Scientist: Which surface of the target, BsSco from Bacteroidota, does this minibinder cover?

Colleague: A patch of loops and strand edges that mixes hydrophobic side chains with exposed backbone groups.

Scientist: Here is the target sequence: MKMRGIYALFLLLGMIACQTKEKPEIVTIGKAPSFTFTNQNNQTINNETYAGMVYVVDFFFTDCPTICPVMTNNMVKIQNELKDKNVGFASFSINPEEDTPEVLKAYAQKKGATSANWHFLTGEVDAIYDLSNKGFNLHVEEVAGDIHRFEHSGLFALIDQHGNIVSRKGKDGKPIIYYNGLNDSQVKMLIEDIKSLIE

And the starting binder: PPKSYDDMTPAQRAYFDRQLKGVQYRNYLRGYRFYLYDRLAEIDDKDSPEAQKIQKEIEESKQEHKKQLAADKADAARNQ

Predicted structure:
């Protein structure tokens, strides 16, 4: 054993390569809920629009004063980093009565949300609230008189090519469930996990 | 609206920090409980050590969520 320094070096390099190639485990945590809504181009969008595609889900509204500008900028960052990949985005408005298809189109153009696979979705308010609260288990509530108007999630959900909601396991071995769209390191983590899914 | 965190007023930063830390943590705790309910539903023996561990985690998540909600409401009241 001591006489084979070249073999010890190969073993050490093999161990280093193995350690550097270790990927975070991604686990299924549920199935994406069924949805049907209208996008910024007056097109009907449902789960089949994203068939075979990895996509990211968030909940927003165009008149959001604080967190949505940051969330949308981070979603545009994901779009731009992955522009050559078959990746989708579904952004559901929690204020659909004001966020008409025309308003959403102007918003998408203003923000640089240019991917053909990025749909800004509007429709019945109760259906969008049920999708968030019951489908994704993400709290949304209208708060009367509040300048922010709504309590809602800044989290991004990741959907794999099979329509499953997936999550990275954190260092504690627990799924993180969703990605914090306000947190730069978790947005970076989401980009890495999307790349891992699409290979 | 501000272009970035650095352009925010102190009140806007307080709201943003609450959203970043408190509100997203409550959303995580909610999502994790529903994941645990699904895991528990797949276990036939609800008295098994595995099922008991999941039930304990569900209860801990509920208590932590309640604690964080109270803290976030108190913080919001201070910044109105």
């Amino acid at each position: 054993m001591k006489m084979r320094g070249i073999y010890a070096l190969f073993l050490l390099l093999g161990m280093i390569a193995c350690q550097t190639k270790e990927k975070p485990e991604i686990v299924t945590i549920g199935k994406a809920p069924s949805f049907t809504f209208t996008n910024q181009n007056n097109q009907t969008i449902n789960n089949e629009t994203y068939a075979g595609m990895v996509y990211v889900v968030d909940f927003f509204f165009t008149d959001c004063p604080t967190i949505c500008p940051v969330m949308t900028n981070n979603m545009v960052k994901i779009q731009n980093e992955l522009k050559d990949k078959n990746v989708g985005f579904a952004s559901f408005s929690i204020n659909p009565e004001e966020d008409t298809p025309e308003v959403l189109k102007a918003y998408a153009q203003k923000k640089g949300a240019t991917s053909a696979n990025w749909h800004f979705l509007t429709g019945e308010v109760d259906a969008i609230y049920d999708l968030s609260n019951k489908g994704f288990n993400l709290h949304v509530e209208e708060v009367a008189g509040d300048i922010h108007r709504f309590e809602h999630s800044g989290l991004f959900a990741l959907i794999d090519q099979h329509g499953n909601i997936v999550s990275r396991k954190g260092k504690d071995g627990k799924p993180i469930i969703y990605y914090n769209g306000l947190n730069d390191s978790q947005v970076k983590m989401l980009i890495e996990d999307i790349k891992s899914l699409i290979e | 609206p501000p272009k970035s965190y650095d352009d925010m007023t102190p009140a806007q930063r307080a709201y943003f920090d609450r959203q970043l830390k408190g509100v997203q943590y409550r959303n995580y705790l909610r999502g994790y409980r529903f994941y645990l309910y699904d895991r528990l539903a797949e276990i036939d023996d609800k008295d098994s050590p595995e099922a008991q561990k999941i039930q304990k985690e569900i209860e801990e998540s509920k208590q932590e969520h309640k604690k964080q909600l109270a803290a976030d409401k108190a913080d919001a009241a201070r910044n109105q």

How do the two meet?

Colleague: Mostly through the binder's first helix, which runs from the target's Thr66 and Ile67, past His139 and Leu155, to Pro175 and Ile177. All structures and outcomes here are computed, with no affinity measured. Each trial is compared with the best design so far, the reference.

Scientist: What does P2Y/Q24H/Y32A do?

Colleague: Predicted affinity is far lower, and no reliable pose emerges. Binder Gln24 had hydrogen-bonded to the target's Gly154 backbone, while Tyr32 lay against target Lys174, Pro175 and Ile177. Alanine would cover little of that patch, but the three replacements cannot be separated.

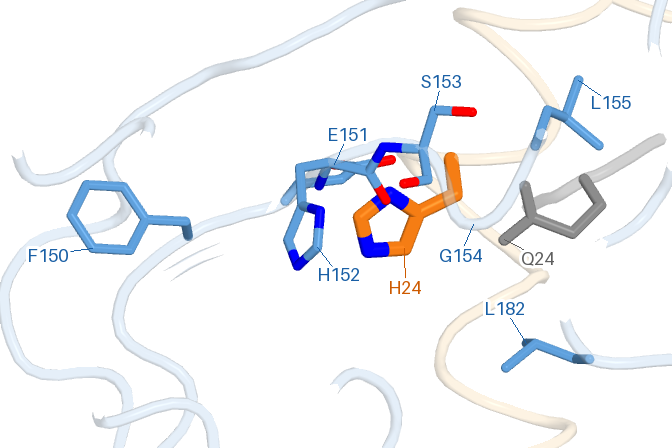
Q24H overlaid on the earlier pose near target Gly154 and Leu155, with the old side chain gray, the new orange and target residues blue. The close-ups each come from a single predicted structure, whose polar contacts are dashed; the discussion ignores those that don't recur across predictions.

Scientist: And F34Y?

Colleague: Computed binding drops sharply, leaving the placement uncertain. Binder Phe34 rested on target Asn137, a contact that doesn't explain why one added hydroxyl costs so much.

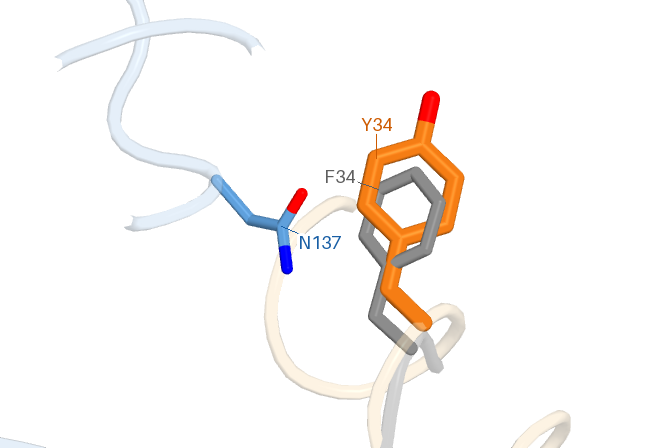
F34Y overlaid on the earlier pose, beside target Asn137.

Scientist: What about F34D?

Colleague: Predicted binding is weaker. The short, charged aspartate loses target Asn137 and the binder shifts. Its Met8 and Tyr15 leave target Thr66, though its Pro2 arrives there.

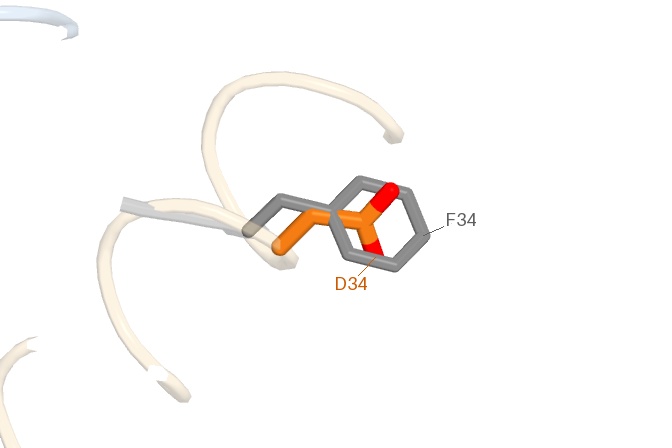
F34D, with the old binder overlaid on the new pose.

Scientist: How does N27D fare?

Colleague: The calculation strongly disfavors it and finds no dependable pose. Binder Asn27 had bonded to the target's His139 backbone and touched Leu155. A charge may be hard to accommodate there in this design.

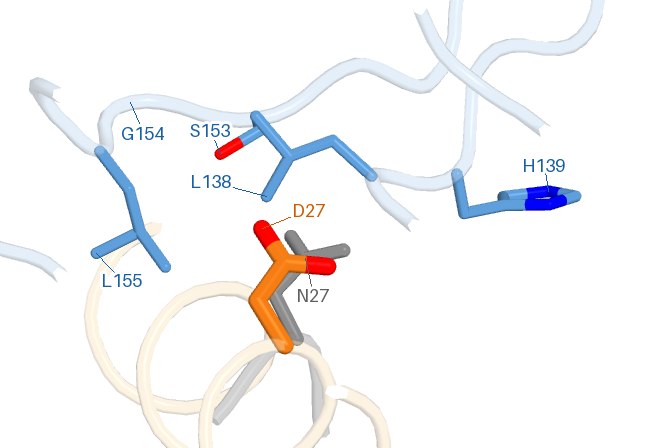
N27D overlaid on the earlier pose, near target His139 and Leu155.

Scientist: And P1Q?

Colleague: Predicted affinity is higher, so this becomes the reference. The binder's proline only grazed target Pro65. Glutamine hydrogen-bonds to the backbone of target Thr62 and Cys64 and rests on Pro69, plausibly securing the binder's tip.

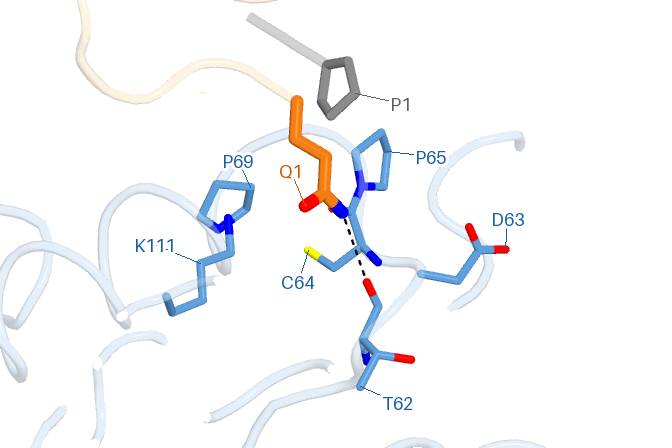
P1Q near target Thr62, Cys64 and Pro69.

Scientist: What follows from F16I/G31E/Y35D?

Colleague: Computed binding falls steeply, with no trustworthy pose. Binder Phe16 had covered target Thr66, Val70 and Leu182, and Tyr35 covered Ile29, Pro175 and Ile177. Removing both rings and adding two acids probably suits this largely hydrophobic surface poorly.

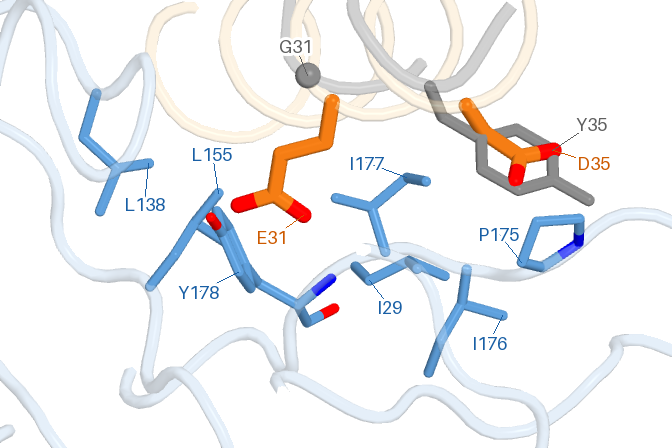
Y35D and G31E overlaid on the earlier pose, near target Ile29, Pro175 and Ile177.

Scientist: And R13K/F16Y/N27D?

Colleague: Predicted binding is stronger, and all three join Gln1 in the reference. Binder Tyr16 hydrogen-bonds to target Thr66, which phenylalanine's ring cannot do, and contacts Ile67 and His148. Binder Asp27 keeps the bond to the target's His139 backbone and adds one to Ser153, while position 13 has no lasting contact before or after. N27D alone was disfavored in the starting design, so its effect seems to depend on context.

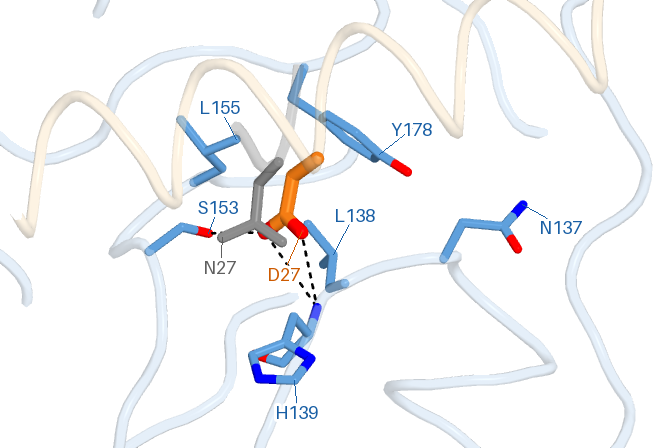
N27D among target Leu138, His139 and Ser153.

Scientist: What about Q24H/D27A/E57W?

Colleague: That is predicted to be very damaging. Binder Ala27 cannot make aspartate's two hydrogen bonds, His24 moves from target Ser153 and Asn180 toward Glu151 and His152, and Trp57 gives up a salt bridge with target Lys174. The pose shifts, perhaps because its polar anchors are disrupted.

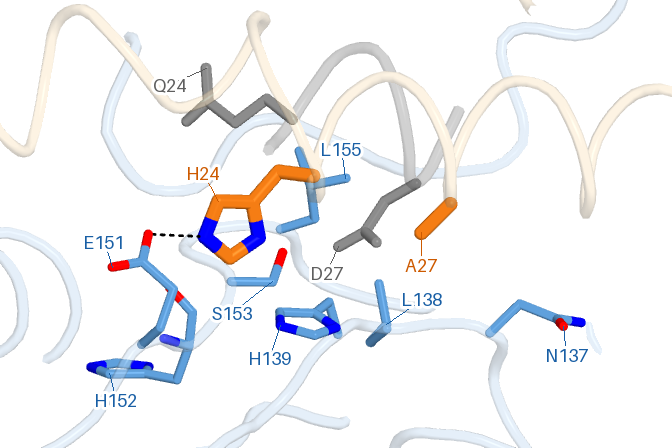
Q24H and D27A near target His139, Glu151, His152 and Ser153.

Scientist: And Y16F/Y32G/F34S?

Colleague: Predicted affinity is much lower, and the binder cannot be placed reliably. It loses the hydroxyl at position 16 and the rings that met target Pro175 and Asn137. Glycine also tends to destabilize helices, so several causes are possible.

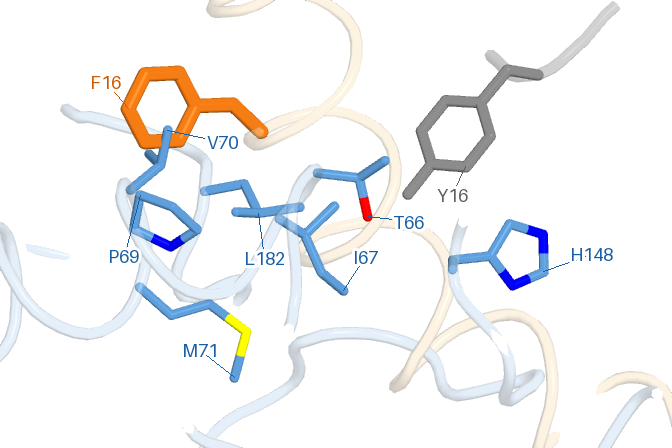
Y16F overlaid on the earlier pose, near target Thr66, Ile67 and His148.

Scientist: How does D27L/G31S/Y32F come out?

Colleague: Computed binding goes down a long way. Binder Leu27 still contacts target Leu138 and His139 but makes no hydrogen bonds, Phe32 loses target Ile177, and the pose shifts. A new bond from binder Ser31 to target Tyr178 apparently cannot compensate.

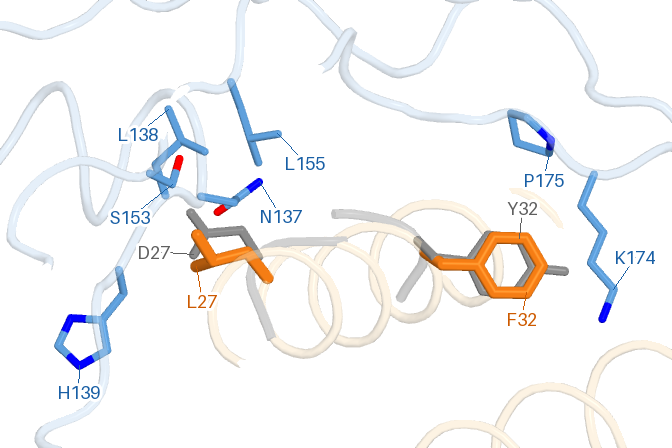
D27L and Y32F near target His139, Ser153, Lys174 and Pro175.

Scientist: And Q24S/R30N/Y32D?

Colleague: It is heavily disfavored by the calculation, with no credible pose. Binder Gln24 had bonded to target Ser153 and Asn180, and Arg30 to Asn133 and Asn137. The shorter side chains may fall short, and Asp32 would bring charge to a mostly hydrophobic patch.

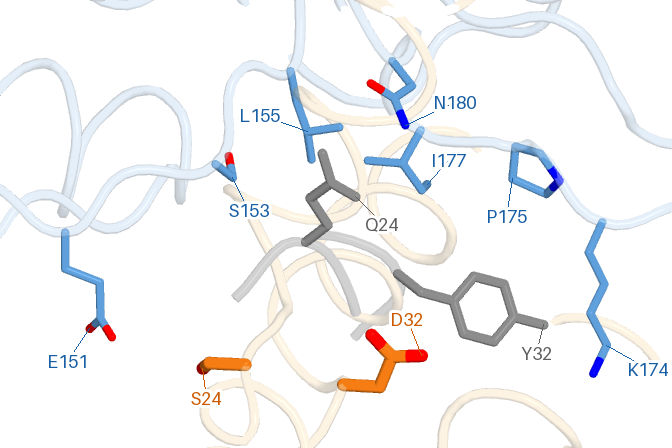
Q24S and Y32D overlaid on the earlier pose, near target Ser153, Asn180 and Pro175.

Scientist: What does L20Q/Y28M/F34Q do?

Colleague: It is predicted to be tolerated, without a gain, so the reference stays. Binder Gln20 keeps target Ile67 and trades other packing for a bond to the His152 backbone. Binder Met28 moves from target Ile176 and Ile177 to Leu155 and Tyr178, while Gln34 only brushes Asn137. Gains may offset losses.

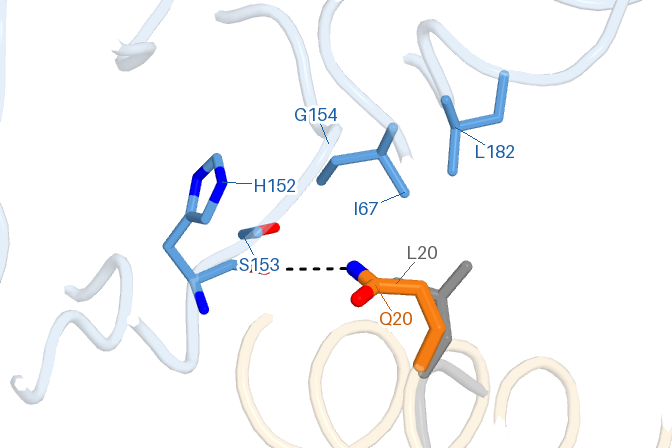
L20Q near target Ile67 and His152.

Scientist: And L20R/D27E/E57V?

Colleague: Predicted binding is far weaker, with no settled pose. Arginine brings charge where binder Leu20 met target Ile67 and Leu182, glutamate may be too long for Asp27's bonds, and valine cannot pair with target Lys174. Any could contribute.

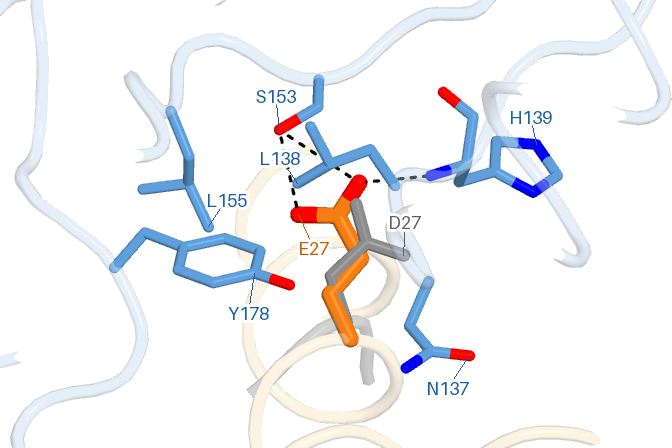
D27E near target His139 and Ser153.

Scientist: What about S4E?

Colleague: Computed binding is essentially unchanged, and the replacement is not kept. Binder Ser4 only skimmed target Pro65 and Ile147, and glutamate likewise just grazes Pro65.

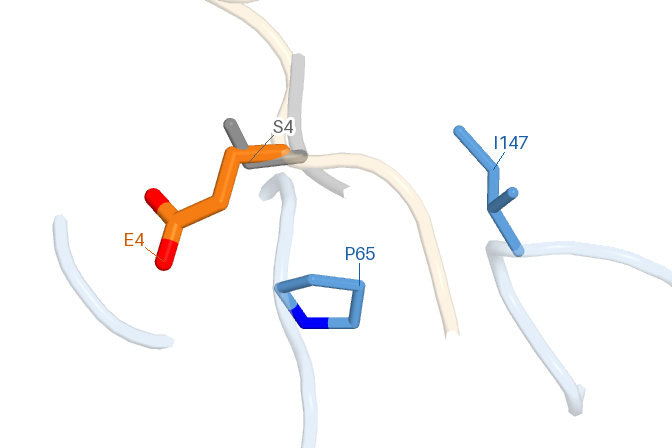
S4E beside target Pro65 and Ile147.

Scientist: And S4R?

Colleague: Predicted affinity is much lower. The arginine finds no lasting partner, yet the pose shifts and two salt bridges break, binder Arg26 with target Glu151 and binder Glu57 with target Lys174. The local contacts don't explain why.

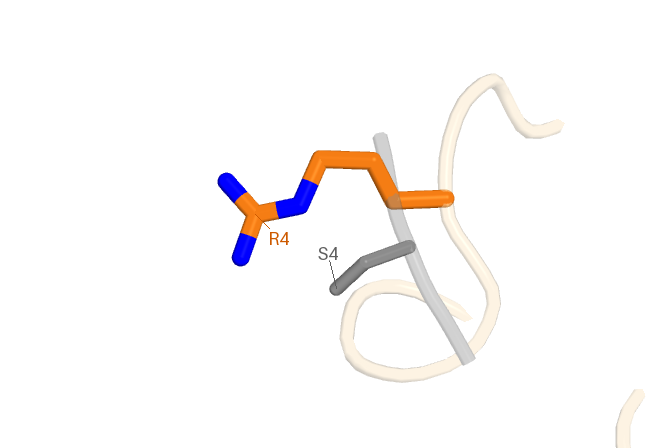
S4R, with the old binder overlaid on the new pose.

Scientist: How about Q55M?

Colleague: The calculation rates it about the same, and the reference stands. Neither side chain, on the binder's second helix, steadily touches the target.

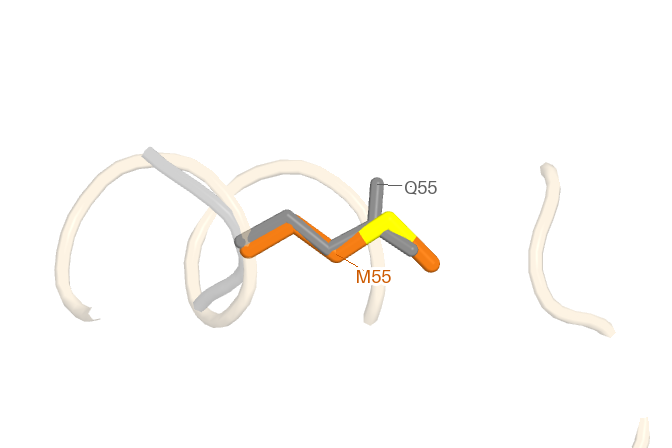
Q55M, with no target residue close enough to draw.

Scientist: And Q24N/D38N/A74E?

Colleague: This is predicted to be advantageous and becomes the reference. Binder Asn24 gives up target Asn180 but bonds to Ser153 and the Gly154 backbone. Binder Asn38 bonds to the target's Ile29 backbone, which aspartate scarcely reached, perhaps because an amide can donate hydrogen bonds. Position 74 still has no steady contact. The binder's Phe34 moves from target Asn137 to Ile29, and both salt bridges disappear. No single replacement can take the credit.

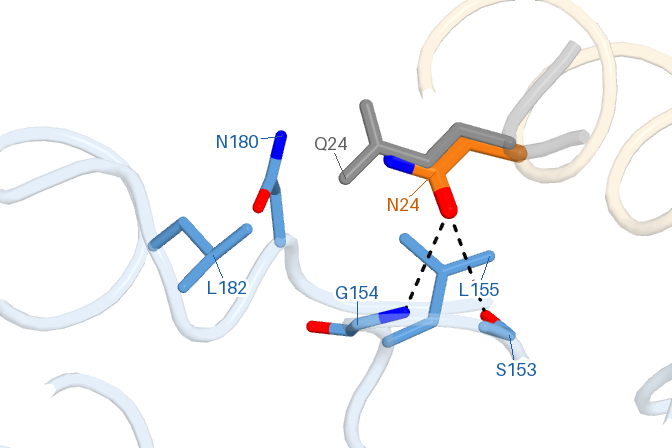
Q24N near target Ser153, Gly154 and Leu155.

Scientist: What does P2E/Y16W/Q19L give?

Colleague: Computed binding goes down. Binder Glu2 loses proline's contact with target Ile147, and Trp16 keeps Thr66 and His148 but loses Ile67 and the hydrogen bond. Position 19 loses only a faint touch on target Glu151.

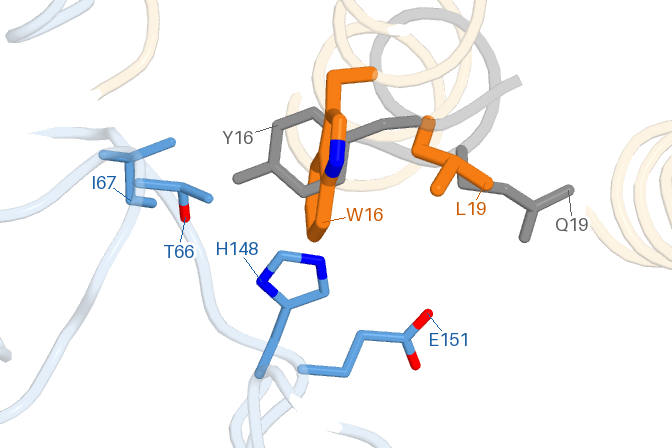
Y16W and Q19L near target Thr66, Ile67, His148 and Glu151.

Scientist: Which design is best overall?

Colleague: The one carrying P1Q/R13K/F16Y/Q24N/N27D/D38N/A74E. Its predicted binding is far stronger than the starting design's, and its interface is modelled with confidence.

Its sequence is: QPKSYDDMTPAQKAYYDRQLKGVNYRDYLRGYRFYLYNRLAEIDDKDSPEAQKIQKEIEESKQEHKKQLAADKEDAARNQ

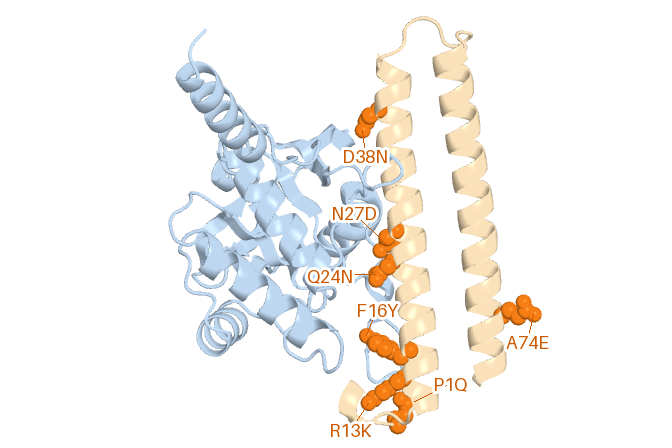
The final complex, target pale blue and binder pale orange, with side chains that differ from the start as orange spheres.

Scientist: So what does this target want from a binder?

Colleague: The predictions favor a helix with short polar side chains at its center: binder Asn24 and Asp27 bonding to target Ser153 and the backbone of Gly154 and His139, with binder Arg30 reaching the backbone of target Asn133 and Asn137. Aromatic rings flank them, binder Tyr16 at target Thr66, and binder Tyr28, Tyr32, Phe34 and Tyr35 over target Ile29 and Lys174 to Ile177. Amides at binder positions 1 and 38 bond to exposed backbone, though Gln1 ends up at target Gly145. The two starting salt bridges appear dispensable.

Most of that evidence comes from grouped replacements, and Asp27 is favored only in context. Among single replacements, the predictions argue against tyrosine or aspartate at binder position 34 and arginine at 4. They also disfavor combinations that remove the hydrogen bonds at 27 or put small or acidic residues in place of the tyrosines at 32 and 35.